Sequence changes in an antibody Fv modelled against glucosyl-3-phosphoglycerate phosphatase

The target is a bacterial glucosyl-3-phosphoglycerate phosphatase, or possibly one domain of it, with the sequence: MNHLLTLDQLANRYFIMRHGQSLANLQQVIVSHPQNGVDAYGLSEQGVTQVRESVQSSSRLDSKLLIVSSDFKRARESAQIAGELLGSSNPLQFDERLRERNFGEWELTPDSAYPLIWAGDEINPDNDEKGVESPNQVMARVTALVCEYEEKISGVTMLLISHGDALQILQTAFSKQCASEHRRQQHLETAEIRALSLSKNIC

The binder is an antibody Fv, which starts as: VH: QVQLQQPGAELVMPGASVKLSCKASGYTFTKEKMHWVKQRPGEGLEWIGEINTRTGYVNDNQKFKGKATLTVDKSSSTAYMQLSSLTSEDSAVYYCARKSDEVPLGVALGYWGQGTSVTVSS VL: DIQMTQSPSSLSASLGGKVTITCKASQDIDKDLAWYQHKPGKGPRLLIHYANRLEPGIPSRFSGSGSGRDYSFSISNLEPVDIATYYCLQTYNGYTFGAGTKLELK

The predicted pose of the binder on its target:
Amino acid sequence: MNHLLTLDQLANRYFIMRHGQSLANLQQVIVSHPQNGVDAYGLSEQGVTQVRESVQSSSRLDSKLLIVSSDFKRARESAQIAGELLGSSNPLQFDERLRERNFGEWELTPDSAYPLIWAGDEINPDNDEKGVESPNQVMARVTALVCEYEEKISGVTMLLISHGDALQILQTAFSKQCASEHRRQQHLETAEIRALSLSKNIC
Amino acid sequence: QVQLQQPGAELVMPGASVKLSCKASGYTFTKEKMHWVKQRPGEGLEWIGEINTRTGYVNDNQKFKGKATLTVDKSSSTAYMQLSSLTSEDSAVYYCARKSDEVPLGVALGYWGQGTSVTVSS
Amino acid sequence: DIQMTQSPSSLSASLGGKVTITCKASQDIDKDLAWYQHKPGKGPRLLIHYANRLEPGIPSRFSGSGSGRDYSFSISNLEPVDIATYYCLQTYNGYTFGAGTKLELK
């Protein structure tokens, strides 16, 4: 369910950031389950550098933003760096709806599995083979988060810090495209900050 | 009250360097970036760059690389811009600027110094 | 680099009249655009941020509009105090001023 389909315009301004390079990226392993990702697989040294450079070069974020992050260690560490560098006046917020897509039985296996999973997603946005969280399930939780903020506050610049698949799917939702289209969105690099715009049209 | 204090004028020799100051008051200096803007006589405004006053990180206009060097002194709440190898093209008014407070959406430069007029004598 | 094309470069208008100035960005700048008034001997004065948000203390006869790449700024009921040069500034990626528009009264 894309909860954003009921919106014509946004009351807030949304930016996304993929966490910096993590130890999971370096080891080329899938870490998507909370048992593994909340307390382990933080940022690499290069990941820290990536986040610092990306945040410092940003011209569009300031100390008044609200940062909402996945609680996975790699995202949490990215949020802590961003908050410190921007001098954020708001406390960091953490929300499990921003967690990475759960990859089920692929957990702790090589990340070379991703293209196989994504090929299945393109055919079926409810693809849940081997216990994988489907693109539609991810879309439902990430758009629910945005709609909650759209109902409760206005006039706020927000930075949502999350993961590769979660943010590809969120971008697809803002474009009002089907969740099967998430690989057609421009690839979001580690630590990259990108503004989201709500599309007016479907399909 | 936010204030950005700049010297009024500098007269300098060609080939020399000059270091322009911008003394900030009325806010926590390290919480806001400082910007520099150039205006030649009879010409428009041109952004030179910005410096993160907490970290010293500089994001600048490629046109001014090698010409302008941005620094800060946190202890005196002062931002500096050094202009090197001065020519007549560098004769201009130079402003420091800080973004507005309480801007819920968007970013804009709301606080400006009075400008320092640099004249490079022939 | 984002380029800003501001038009016209100068204009002349009567007291009590209305003028419109435009800025076109080389790419979508998501309303990250401000308008400034600049008078000789003073620092620039911020009039409008986020394309259409009037700064506190700025008269309502100033207005802004636009989205995407195309932005407009208008002054109605022109007064002698409005003689100045006006600039747009994009803040989407880096900072780029338009070339400016010099306003003169007839």

The site centres on a target loop running from S58 to K64, where polar serines lie alongside the charged R60, D62 and K64. Nearby are helical residues, including Q56, and strand residues, including R13 and T157. In the starting design, light D30 and light D32 form salt bridges with the target's arginines, heavy K99 pairs with D62, light CDR-L3 lies against S59 and R60, and heavy CDR-H3 reaches R13 and T157.

All structures and outcomes described here come from computational prediction, and none from experiment. Binder residues are marked heavy or light and numbered sequentially along each chain, not by an antibody scheme; unmarked residues belong to the target. Each mutant is made from, and compared with, the best design so far, called the parent sequence.

1. Heavy D101Q with light G94T is predicted to be tolerated, with no clear gain. The glutamine forms a backbone hydrogen bond with K64, which the aspartate only grazed, while light position 94 stays at the fringe of S59. Heavy K33, heavy L105 and heavy V107 lose their contacts with Q56, R13 and R60, respectively, perhaps offsetting the new bond. The parent sequence is retained.

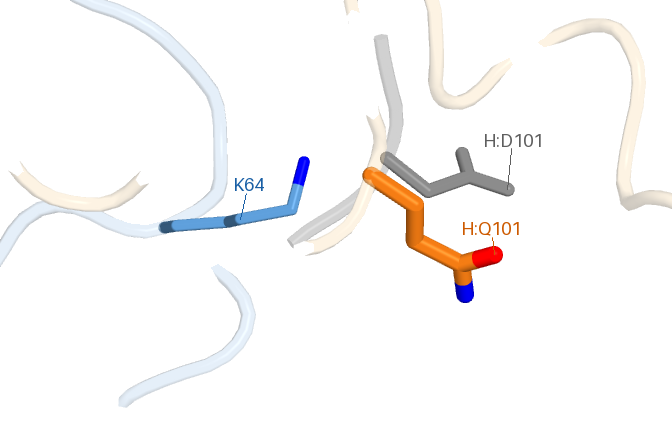
Heavy D101Q beside target K64, with the old side chain gray, the new one orange and target residues blue, as in all close-ups. Each close-up shows one of several predicted models, with close polar atoms joined by dashes; the text goes by what most predictions agree on, which may be fewer bonds.

2. Light Y92Q produces a large predicted loss. In the parent sequence, this CDR-L3 tyrosine packs against R60 and hydrogen-bonds to S59 through its backbone. The mutant cannot be placed reliably on the target and is discarded. Since glutamine can offer the same backbone bond, the likelier cause is removal of the ring, a broad surface well suited to lying against arginine.

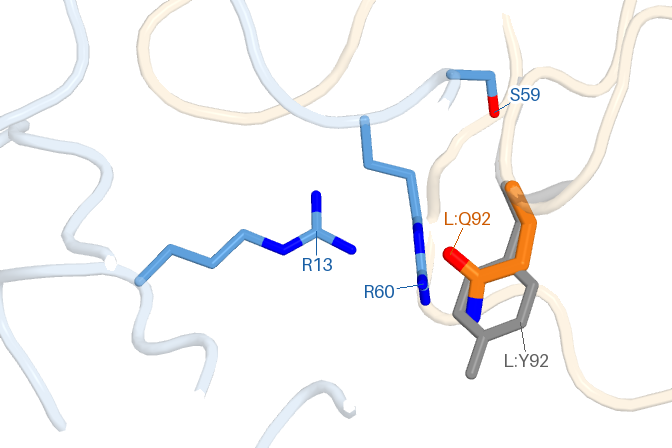
Light Y92Q with target R13, S59 and R60.

3. Light Y92S is computed to be unfavorable, though less so than glutamine. Serine keeps a hydroxyl but is far too short to cover R60 as tyrosine does. The binding arrangement is again uncertain, so contacts cannot explain the milder penalty. The tyrosine stays.

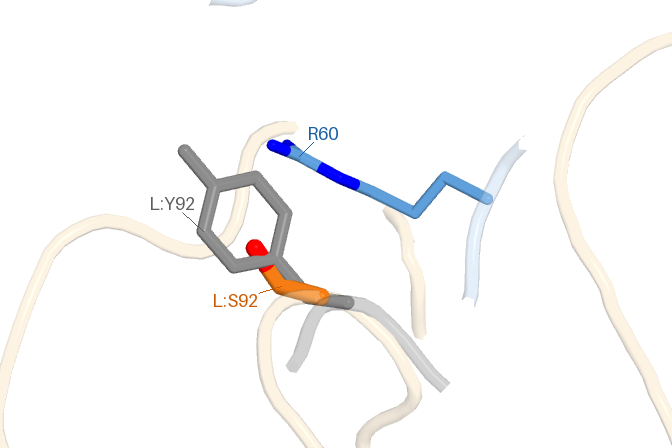
Light Y92S with target R60.

4. Light Y92R is predicted to be severely damaging, and it too yields no trustworthy model of the complex. A positive charge beside R60 may be repulsive, but that cannot account for the two neutral replacements. What all three lack is the aromatic ring, which the parent sequence keeps.

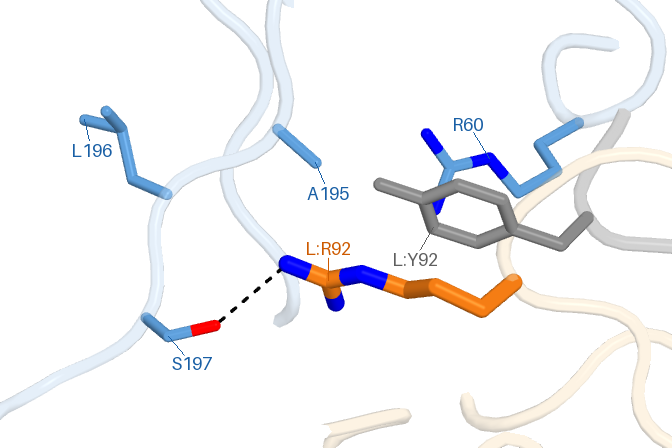
Light Y92R with target R60, A195, L196 and S197.

5. Together, heavy V103H and heavy L105S are predicted to be harmless but of no clear benefit. Heavy position 103 trades a glancing contact with D62 for one with G155, and the small serine gives up the leucine's packing against R13. Heavy D101 gains a salt bridge with K64 and light Y92 a backbone bond with R60, while the light D30 salt bridge to R60 and hydrogen bonds from heavy K33 and light T91 disappear. These shifts seem to balance, and neither change is adopted.

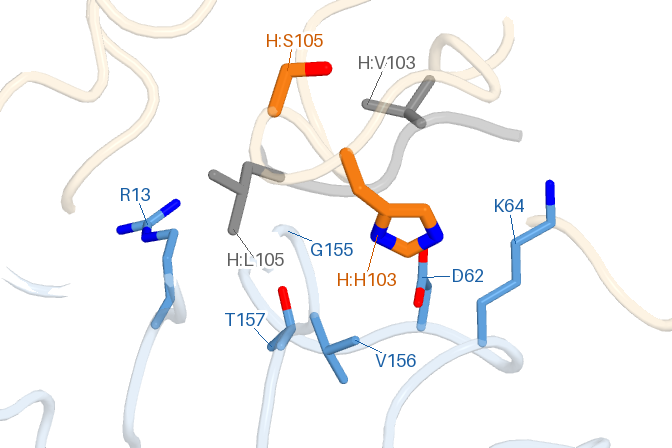
Heavy L105S and heavy V103H with target R13, D62, K64, G155, V156 and T157.

6. Heavy V107M with light G94R gives a large predicted gain. The valine packed only against R60, whereas the longer, flexible methionine extends along R60, L61 and D62. Light R94, like the glycine before it, only brushes S59. Heavy K31 gains hydrogen bonds with S63 and G87, although heavy K33, light T91 and light Y95 lose contacts. Wider coverage of the target loop is a plausible explanation, but neither change is tested alone. Both enter the new parent sequence.

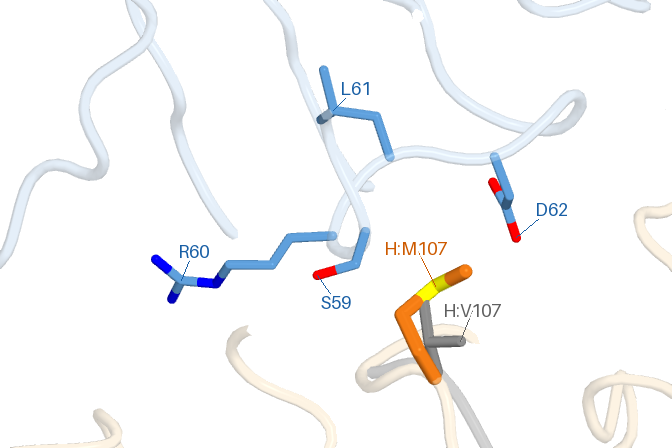
Heavy V107M with target S59, R60, L61 and D62.

7. The combination of heavy P104L and heavy M107F is computed to be unfavorable. Phenylalanine packs against the same three residues as methionine, while the leucine makes a backbone hydrogen bond with T157 in place of the proline's packing on G155. The backbone bond to S59 passes from light Y92 to light R94. These contacts do not clearly explain the loss; removing proline may loosen CDR-H3, or the rigid ring may fit less well. The mutant is set aside.

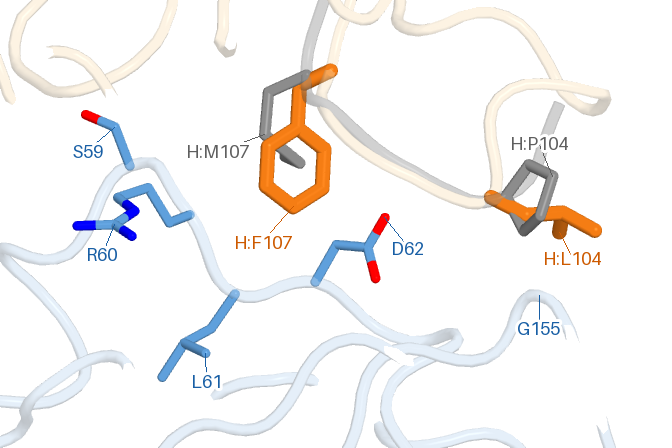
Heavy M107F and heavy P104L with target S59, R60, L61, D62 and G155.

8. Heavy R54D with light D30N is predicted to be very harmful. In the parent sequence, heavy R54 hydrogen-bonds to the backbone of E84, and light D30 forms salt bridges with R13 and R60 and a backbone bond with R13. The mutant has no dependable placement on the target. Asparagine removes the charge that complements the two arginines, and the new aspartate brings a negative charge towards E84. Either could be responsible, and neither is kept.

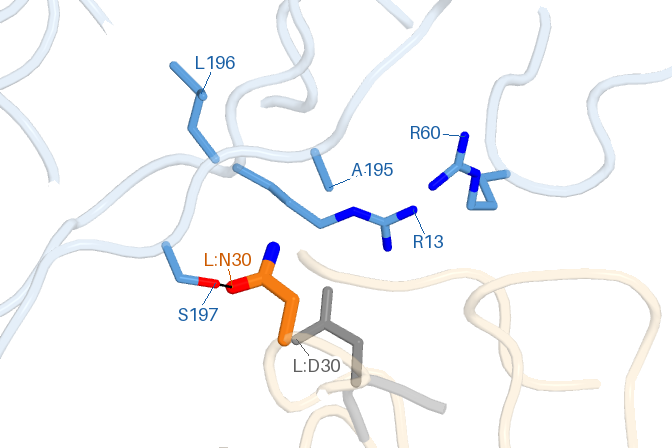
Light D30N with target R13, R60, A195, L196 and S197.

9. A large predicted loss follows heavy E50D with light T91A. The original residues touch the target only lightly, heavy E50 at S58 and S59 and light T91 at S59 and R60, and their shorter replacements make no stable contact. Heavy Y57 gains packing on S57, but light D30 loses its bonds to R13 and heavy M107 leaves D62. The two original residues may help position the binder's loops, though their separate roles are unresolved. The parent sequence stands.

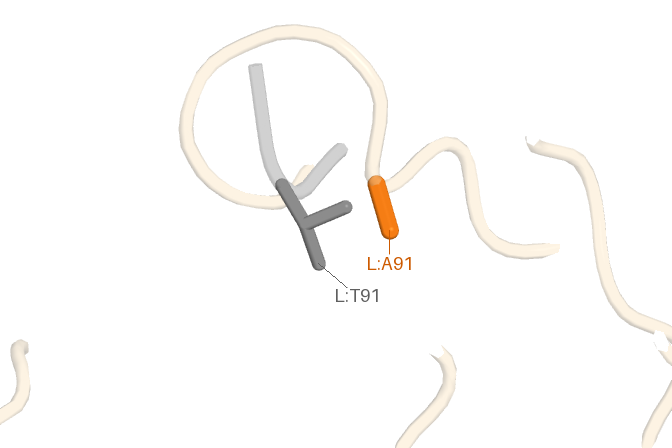
Light T91A, with no target residue near enough to be drawn.

10. Heavy K99R is predicted to be damaging, despite conserving the charge. Both residues form a salt bridge with D62 and sit near the like-charged K64. Lysine also packs against D62, whereas arginine packs against K64 instead. The bulkier group probably crowds a positive neighbour at the expense of its acidic partner, and lysine is retained.

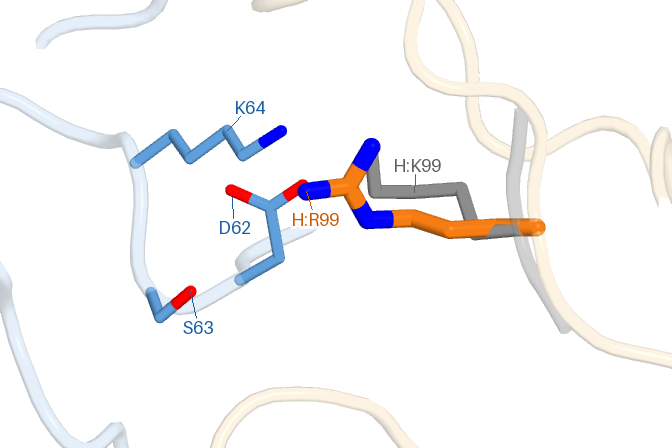
Heavy K99R with target D62, S63 and K64.

11. Heavy N52G with light R94L is computed to be strongly unfavorable. Glycine cannot reproduce the asparagine's hydrogen bond to the backbone of L85, and may also make CDR-H2 more flexible. Light L94 forms a backbone bond with S59, which the arginine scarcely reached, but light Y92 loses its own. New contacts from heavy Y57 and heavy N59 to S57 do not appear to compensate. The penalty cannot be assigned to one change, and both are dropped.

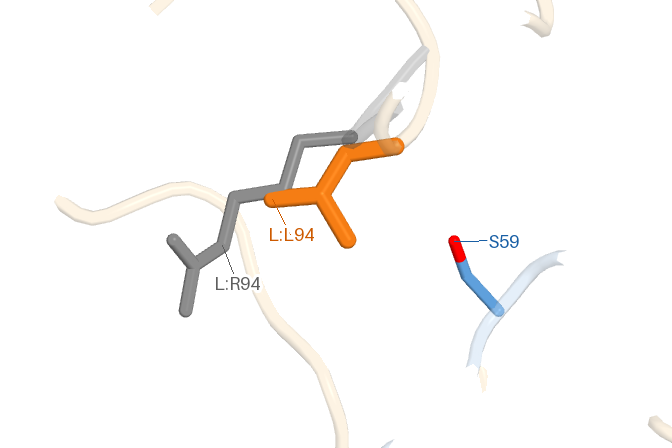
Light R94L with target S59, the old binder superimposed on the new pose.

12. For light D30Y with light Y95F, the result is a predicted loss. Light Y30 packs against A195 but gives up the aspartate's bonds to R13 and R60, while light F95 packs against S59, which the tyrosine only skimmed. Heavy E50 and heavy N59 gain contacts, but light D32 loses its salt bridge with R60, light Y92 its bond with S59, and heavy M107 its packing on D62. Poorer charge pairing with the arginines is a likely, unproven cause. The parent sequence is unchanged.

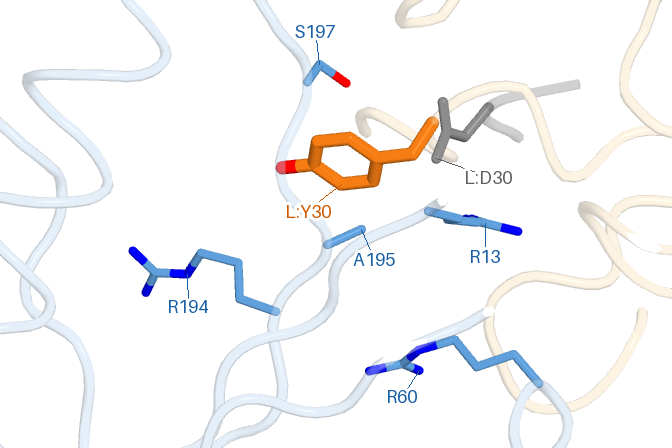
Light D30Y with target R13, R60, R194, A195 and S197.

13. Light K31D is predicted to be advantageous. Neither residue holds a steady contact with the target, so direct contacts do not explain the gain. The position lies between light D30 and light D32, however, and reversing its charge makes CDR-L1 more negative near R13 and R60. Longer-range attraction is therefore a reasonable inference. This mutant becomes the parent sequence.

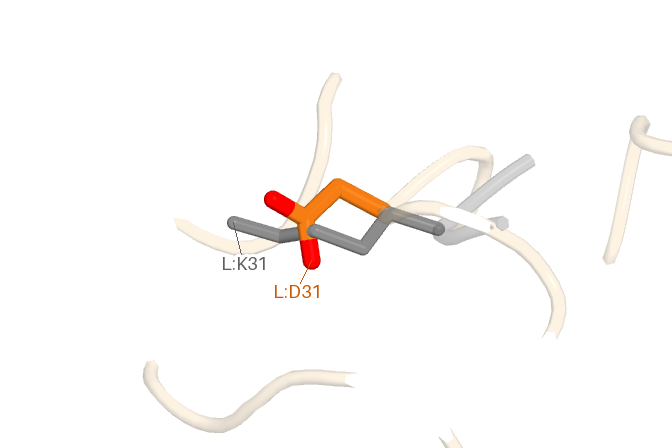
Light K31D, with no target residue close enough to appear.

14. Heavy Y57L is predicted to be highly damaging. The CDR-H2 tyrosine hydrogen-bonds to E53 and packs against Q56 and S57, whereas leucine retains only the Q56 contact. This polar helical surface appears to need the reach of the ring and its hydroxyl, which a shorter aliphatic group cannot supply. The tyrosine remains.

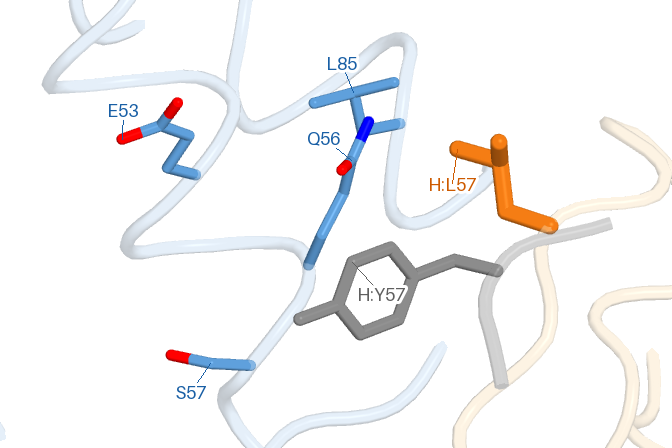
Heavy Y57L with target E53, Q56, S57 and L85.

15. Heavy L105I with light Y95F is computed to be favorable. Isoleucine keeps the leucine's packing on R13 and G155 and exchanges V156 for N12. Light F95 packs against S59 where the tyrosine hardly touched it, and heavy E50 gains a hydrogen bond to S59, although heavy M107 loses its contact with D62. A closer fit around S59 may contribute, but light Y95F also appeared in the unfavorable mutant 12, and neither change is isolated. Both are carried forward.

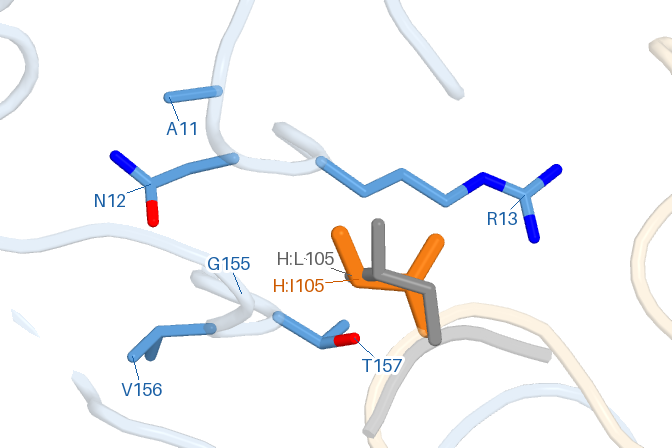
Heavy L105I with target A11, N12, R13, G155, V156 and T157.

16. Heavy M107H brings a large predicted loss. Methionine now packs only against R60; histidine keeps that contact, adds D62, and hydrogen-bonds to the backbone of S59 and R60. Yet heavy E50 and light F95 lose their contacts with S59, heavy K31 stops packing on S63, and heavy K99 sits close to the like-charged K64. The rigid, polar ring seems to make its own bonds at the cost of the surrounding interface. Methionine is kept.

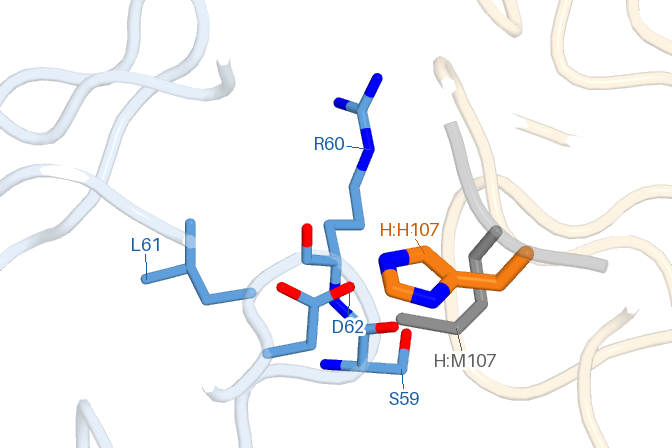
Heavy M107H with target S59, R60, L61 and D62.

The best design overall is mutant 15, which carries heavy L105I, heavy V107M, light K31D, light G94R and light Y95F. It shows a large predicted gain over the start, and its interface is modelled with confidence. Its sequence is: VH: QVQLQQPGAELVMPGASVKLSCKASGYTFTKEKMHWVKQRPGEGLEWIGEINTRTGYVNDNQKFKGKATLTVDKSSSTAYMQLSSLTSEDSAVYYCARKSDEVPIGMALGYWGQGTSVTVSS VL: DIQMTQSPSSLSASLGGKVTITCKASQDIDDDLAWYQHKPGKGPRLLIHYANRLEPGIPSRFSGSGSGRDYSFSISNLEPVDIATYYCLQTYNRFTFGAGTKLELK

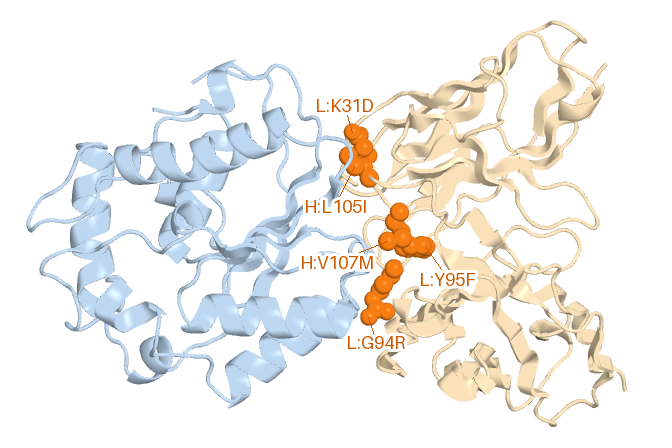
The final complex, with the target pale blue, the binder pale orange and side chains that differ from the start as orange spheres.

Against this target, the predictions favor an acidic CDR-L1, with aspartates at light positions 30, 31 and 32 near R13 and R60, and an aromatic ring at light position 92 against R60. In CDR-H3 they favor lysine at heavy position 99 for D62 and flexible methionine at heavy position 107 along the target loop. The helical surface around E53 is best served by tyrosine at heavy position 57. Evidence from paired changes, which is less certain, supports heavy I105 against R13, light F95 and heavy E50 at S59, and heavy N52 and heavy R54 as hydrogen-bond donors to the backbone of L85 and E84.

The predictions disfavor replacing either interface tyrosine, light Y92 or heavy Y57, with a non-aromatic residue, and placing arginine at heavy position 99 or histidine at heavy position 107. Mutants that remove the charge of light D30 also fare poorly, although always with a second change. Overall, the models prefer complementary charge and side chains that fit without displacing their neighbours to extra hydrogen bonds made at those neighbours' expense.